Client: My target is a phage membrane-bound lytic murein transglycosylase E from Vibrio, possibly a single domain of it. The site is a mostly helical surface with adjoining loops, and my binder is a nanobody.

Target: MPPELVIAVITQESRFEAHAQSPKGAKGLMQLMDINSVGIDPFDVDSNVGRGTALLARLLNQYDDVRLALAAYNAGEGNVRKYGGIPPFKETQHYVSRVVAHYEQLK

Starting nanobody: EVQLVESGGGLVQPGGSLRLSCAASGRISGVIIMGWYRQAPGKGRELVAGILAYPDITGYADSVKGRFTISRDNAKNTLYLQMNSLRPEDTAVYYCAFYALRPYGPGNPFYVYWGQGTLVTVSS

Computed backbone of the complex, before any changes:
Amino acid sequence: MPPELVIAVITQESRFEAHAQSPKGAKGLMQLMDINSVGIDPFDVDSNVGRGTALLARLLNQYDDVRLALAAYNAGEGNVRKYGGIPPFKETQHYVSRVVAHYEQLK
Amino acid sequence: EVQLVESGGGLVQPGGSLRLSCAASGRISGVIIMGWYRQAPGKGRELVAGILAYPDITGYADSVKGRFTISRDNAKNTLYLQMNSLRPEDTAVYYCAFYALRPYGPGNPFYVYWGQGTLVTVSS
């Protein structure tokens, strides 16, 4: 798992605010939804980053494409399947673009 | 094996200051987060302050914002916590932690390195 990619995701998701919570209920440094934080405290750095990194690693393996994995991370796998790629959501397209740009700058 | 060693703890009066140091015995590859945790008796461990590497972005628990400052040197082997305006509720064992990812190999490459802790007691 590239550490630079995880850094870029944390920056975009929460800007390192460990108690960040979105209006849709995403929590912590990597903005985990409840389904992805079962059995942990999502505001605990160790648990949040560990679970978020595991999710991102699975998505990278499944899609074999950083942009698709990030789209799935942000918008959900269901939307990536529904639209056959990066969904036509401005938020998701912006998210993917910013994370990739930051990741490429750090590499 | 890389080890983290905290120092700088001690007994201090309310309103006083302490500076904690955390020295790594060697280089840790793939560090993404460096942090200070504390654990008071009978309570869970809580993050006090952290640095997200590259560029260094700092974050603080609400209870310490404006009083504590996290920093590191350019060599990235030493982490600091400057603690000002200390209060009795800051009494705890303070731990440093380095969170690292290894970019290769199968399985989950996530690792956390912990120090052994340094006691801070704030009492009159």

Consultant: The structures and binding effects here are all a model's predictions, untested by any assay. Numbering is sequential along each chain, with no antibody scheme. Initially, the binder's CDR1 and CDR2 cover target P3, I7, I10 and F16, while CDR3 reaches the target's N-terminus and the helical stretch from V45 to T53.

Client: How does the first trial, I32→V + Y99→L + F110→T, fare?

Consultant: Predicted binding is stronger, so this becomes the working design. In CDR1, V32 keeps target P3 and I7 and adds V6. In CDR3, L99 trades target V45 for V49 while keeping D46, and T110 stays against target V49 and G50. Binder Y37 gains a hydrogen bond to target D46, and binder I57 and P109 reach target T11 and T53, respectively. Smaller side chains may let the surfaces settle closer, though no single edit can be credited.

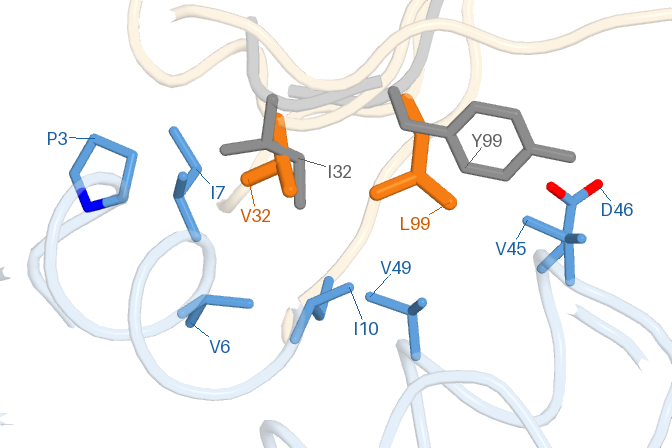
I32→V and Y99→L near target P3, V6, I7, D46 and V49, with old side chains gray, new ones orange and target residues blue. Each close-up shows one of several predicted models, with close polar atoms joined by dashes; the text goes by what most predictions agree on, which may be fewer bonds.

Client: What about G50→K + L101→W?

Consultant: It is predicted to be very harmful. Binder L101 rests against target M1, P3 and V6, and binder G50 grazes target F16. The variant cannot be placed reliably, so crowding by either larger residue is only a guess.

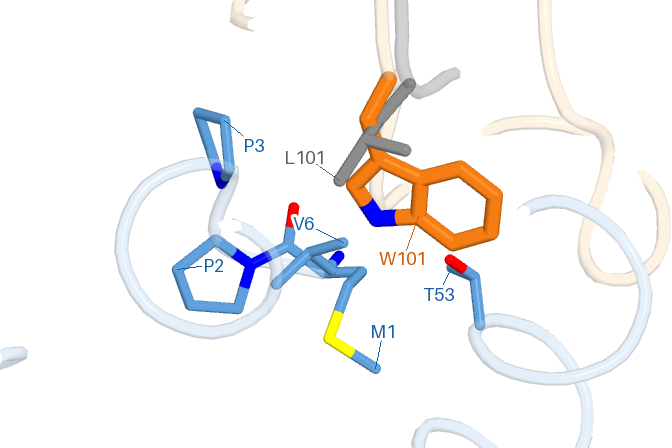
L101→W laid onto the earlier pose, beside target M1, P3 and V6.

Client: And L52→F + L101→I?

Consultant: Predicted binding is far weaker. L52, in CDR2, normally meets target I10 and F16, but the variant has no dependable pose. Both edits preserve hydrophobicity, which suggests that shape matters too.

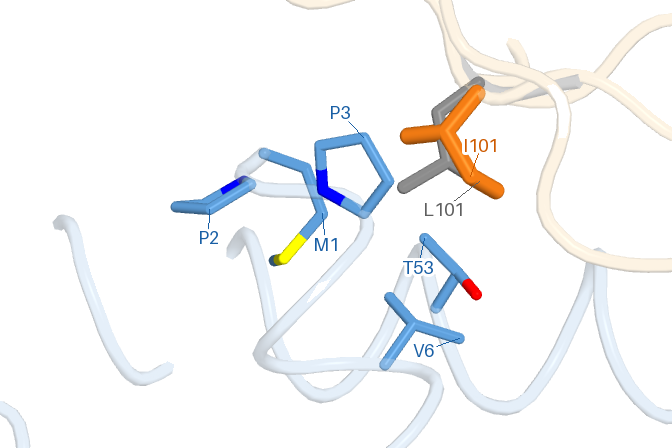
L101→I beside target M1, P3 and V6.

Client: What does G59→W + L101→S + T110→S do?

Consultant: It weakens predicted binding greatly and leaves the placement uncertain. The serines offer less nonpolar surface to the target's N-terminus and V49, while tryptophan adds bulk near target F16. Any of these could contribute.

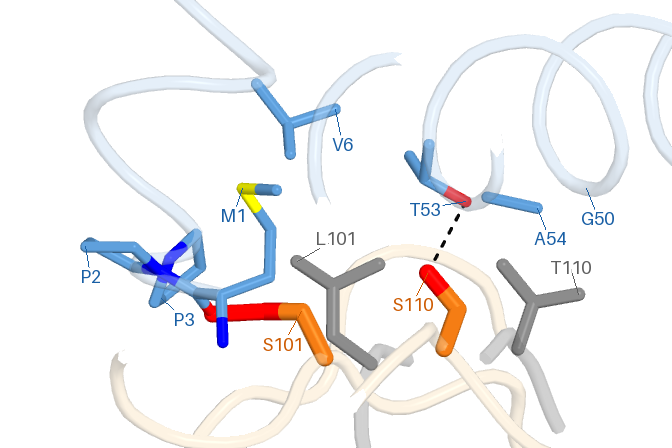
L101→S and T110→S near target M1, P3, V6, G50 and T53.

Client: How about I33→Y + L101→V + R102→Y?

Consultant: This is also predicted to be very harmful. Binder I33 lies against target F16, where tyrosine may fit poorly, and valine shortens the reach of position 101. Binder R102 has no consistent partner. Without a trustworthy pose, the cause stays open.

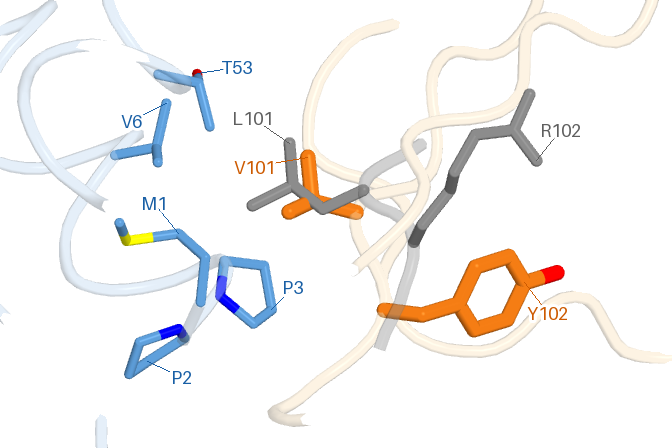
L101→V and R102→Y superimposed on the earlier pose, near target M1, P3 and V6.

Client: What happens with G30→D + V112→T?

Consultant: The pair is predicted to be helpful and joins the working design. Binder T112 keeps valine's contact with target D46 and adds a hydrogen bond, although binder Y37 loses its own bond there. A hydroxyl plausibly suits that carboxylate better than a methyl does. Binder position 30 only brushes target P3, before and after.

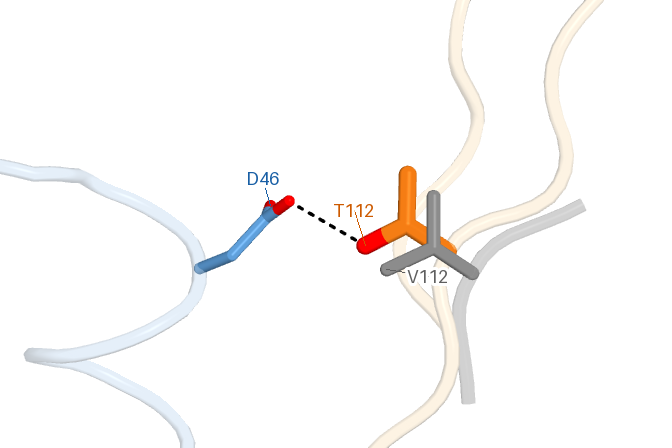
V112→T beside target D46.

Client: And L99→Y alone?

Consultant: Predicted binding is much weaker. Binder L99 now touches target V45, D46 and V49, and restoring tyrosine leaves no reliable pose. The starting design accommodates tyrosine, so the intervening edits may have created a fit that needs the smaller leucine.

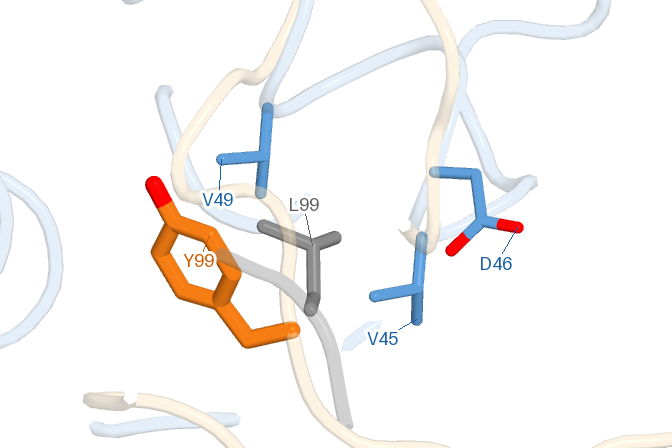
L99→Y laid onto the earlier pose, by target V45, D46 and V49.

Client: How does T110→L + T112→N compare?

Consultant: It is predicted to be harmful. Binder L110 still meets target V49 and G50, and N112 still hydrogen-bonds to target D46, but binder positions 99 and 112 both stop nestling against that aspartate. This loss may outweigh gains such as the restored bond from binder Y37.

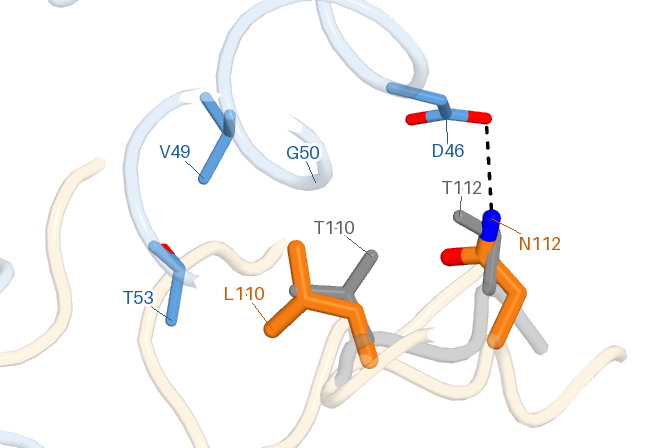
T110→L and T112→N with target D46, V49, G50 and T53.

Client: What about L52→F by itself?

Consultant: Predicted binding is weaker. Binder F52 keeps target I10 and F16 and adds I7, but binder I57 loses target T11, perhaps nudged away by the ring. The drop is milder than with L52→F + L101→I, hinting that L101→I carries its own cost, although the backgrounds differ.

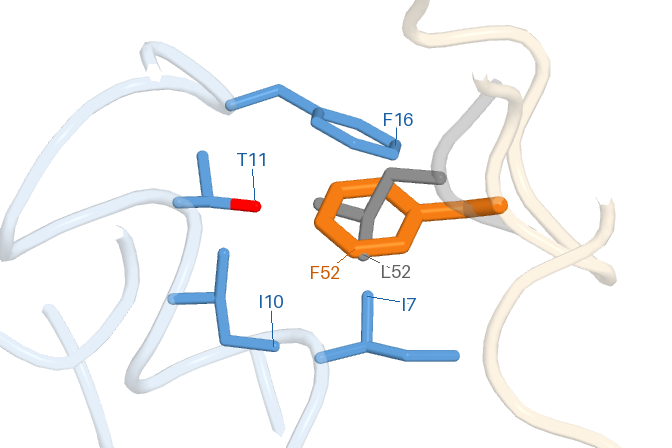
L52→F among target I7, I10, T11 and F16.

Client: And V32→W + G50→S?

Consultant: That trial is predicted to be very harmful, with no convincing placement. Binder V32 sits against target P3 and I7, where tryptophan may be too large, but the serine near target F16 could also be responsible.

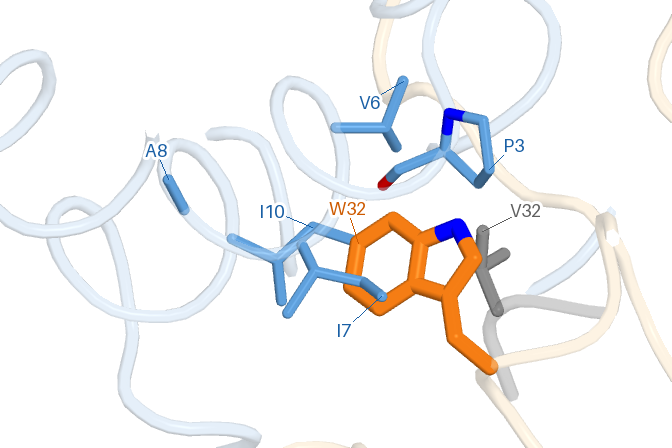
V32→W overlaid on the earlier pose, near target P3, V6 and I7.

Client: What comes of P55→D + L101→E + T112→I?

Consultant: Predicted binding falls sharply. Glutamate brings charge to a position facing nonpolar target residues, and isoleucine lacks the hydroxyl for bonding to target D46. Binder P55 only skims target H102. These are chemical clues, since the new pose is unresolved.

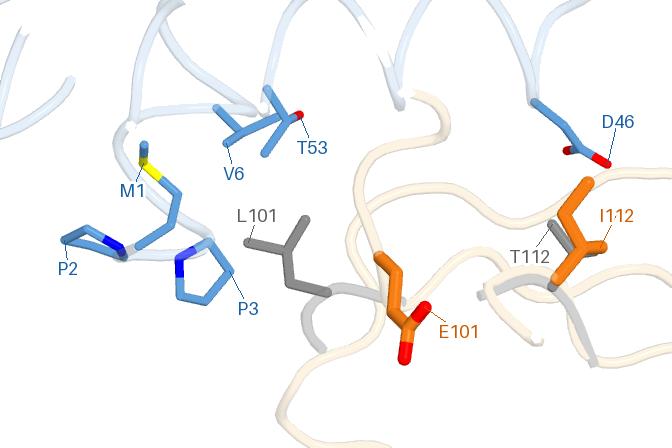
L101→E and T112→I laid onto the earlier pose, with target M1, P3, V6 and D46.

Client: How about I57→V + G105→D?

Consultant: Predicted binding is stronger, and both edits carry forward. Binder V57 keeps target R15 but gives up T11, while binder position 105 has no lasting contact either way. The contacts do not explain the gain.

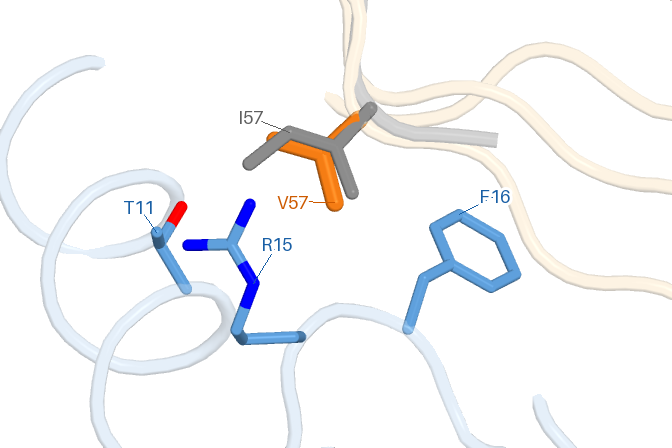
I57→V near target T11, R15 and F16.

Client: What does G50→Y + Y54→D do?

Consultant: It is predicted to be very harmful. Tyrosine adds bulk near target F16, while aspartate replaces a ring that leans on target L106. Crowding or lost hydrophobic contact is plausible, but there is no firm pose to tell.

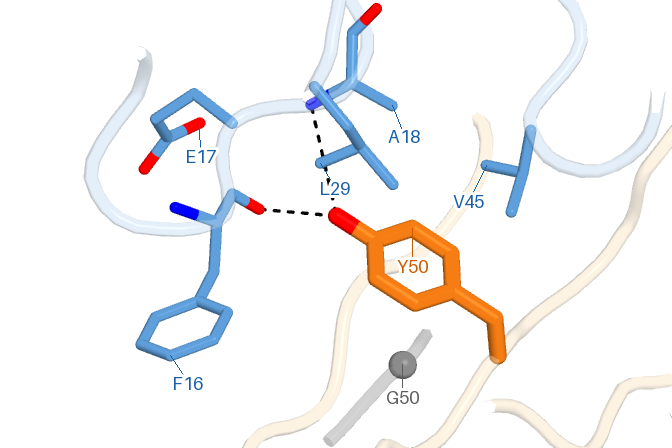
Binder G50→Y near target F16, E17, L29 and V45.

Client: And P55→G?

Consultant: This edit is predicted to be helpful and enters the working design. Binder P55 has only glancing contact with target I7 and L106, and glycine has no steady partner, but neighboring Y54 now reaches target P3. A more flexible CDR2 backbone may let that ring seat better.

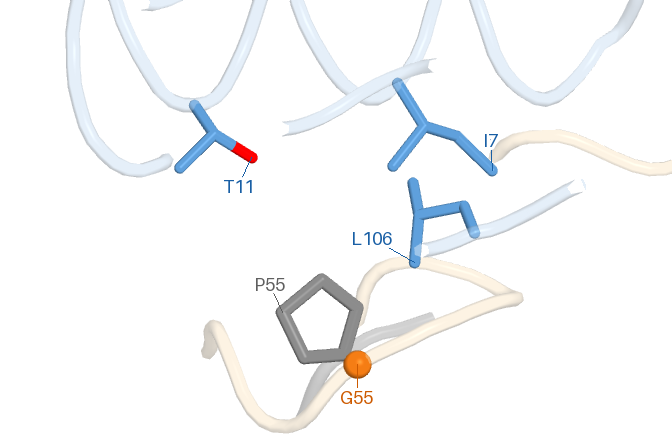
P55→G near target I7, T11 and L106.

Client: How does P109→N + T110→D fare?

Consultant: Predicted binding is far weaker. Binder N109 retains target T53 and A54. Binder D110 gains a hydrogen bond to the backbone of target G50, but loses V49 and T53 and puts negative charge near target D46. Repulsion and lost packing are likely costs, though removing the proline may matter too.

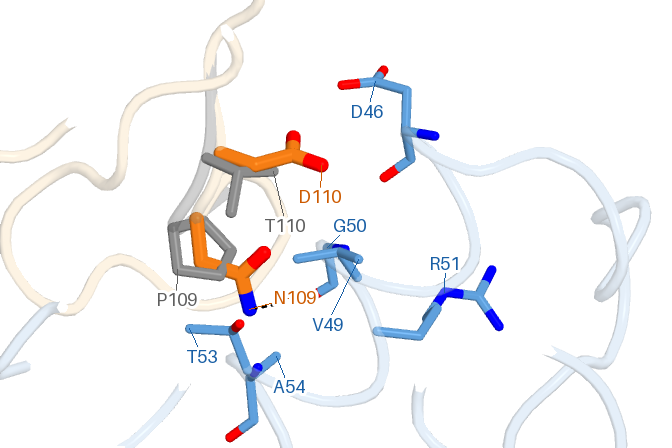
P109→N and T110→D with target D46, V49, G50, T53 and A54.

Client: What about Y54→R + T112→K?

Consultant: It is predicted to be harmless, with no clear gain, so the working design stands. Binder R54 and K112 form salt bridges with target E4 and D46, respectively. However, position 54 loses target P3, the T112 hydrogen bond goes, and binder T110 loses target T53. The gains and losses may cancel.

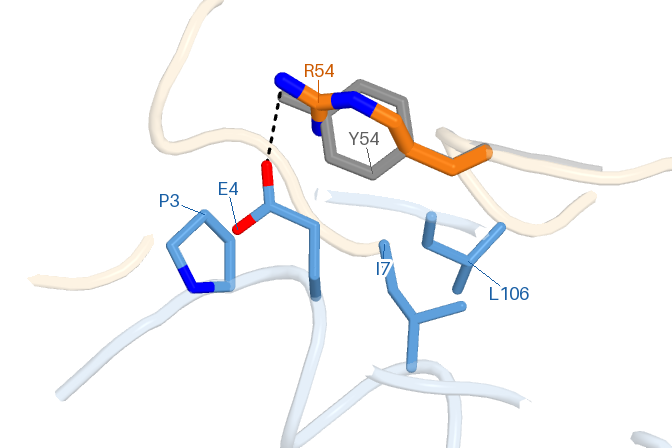
Y54→R beside target P3, E4, I7 and L106.

Client: Which design is best overall?

Consultant: The one carrying G30→D + I32→V + P55→G + I57→V + Y99→L + G105→D + F110→T + V112→T. Its predicted binding is far stronger than the starting design's, and its interface is modelled with confidence.

Final nanobody: EVQLVESGGGLVQPGGSLRLSCAASGRISDVVIMGWYRQAPGKGRELVAGILAYGDVTGYADSVKGRFTISRDNAKNTLYLQMNSLRPEDTAVYYCAFLALRPYDPGNPTYTYWGQGTLVTVSS

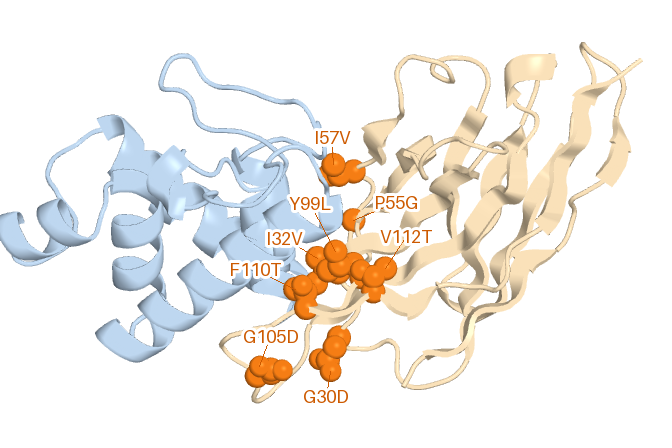
The final complex, with the target pale blue, the binder pale orange and side chains that differ from the start as orange spheres.

Client: So what does this target want from a binder?

Consultant: The predictions favor modestly sized hydrophobic side chains at the center. Binder V32, I33 and L52 cover target P3, V6, I7, I10 and F16, binder L99 meets target D46 and V49, and binder L101 covers the target's N-terminus. Every trial replacing L101 fares much worse, though none changes it alone.

Around that center, they favor binder P109 and a small, uncharged T110 against the target helix bearing T53, and a hydrogen-bond donor such as T112 facing target D46. In CDR2, they favor Y54 across target P3, E4, I7 and L106, with a flexible glycine beside it.

They argue against aromatic replacements for binder L52 and L99. Less certainly, because those edits come in combinations, they also disfavor bulk at binder position 32, replacing binder G50, and an acidic side chain near target D46.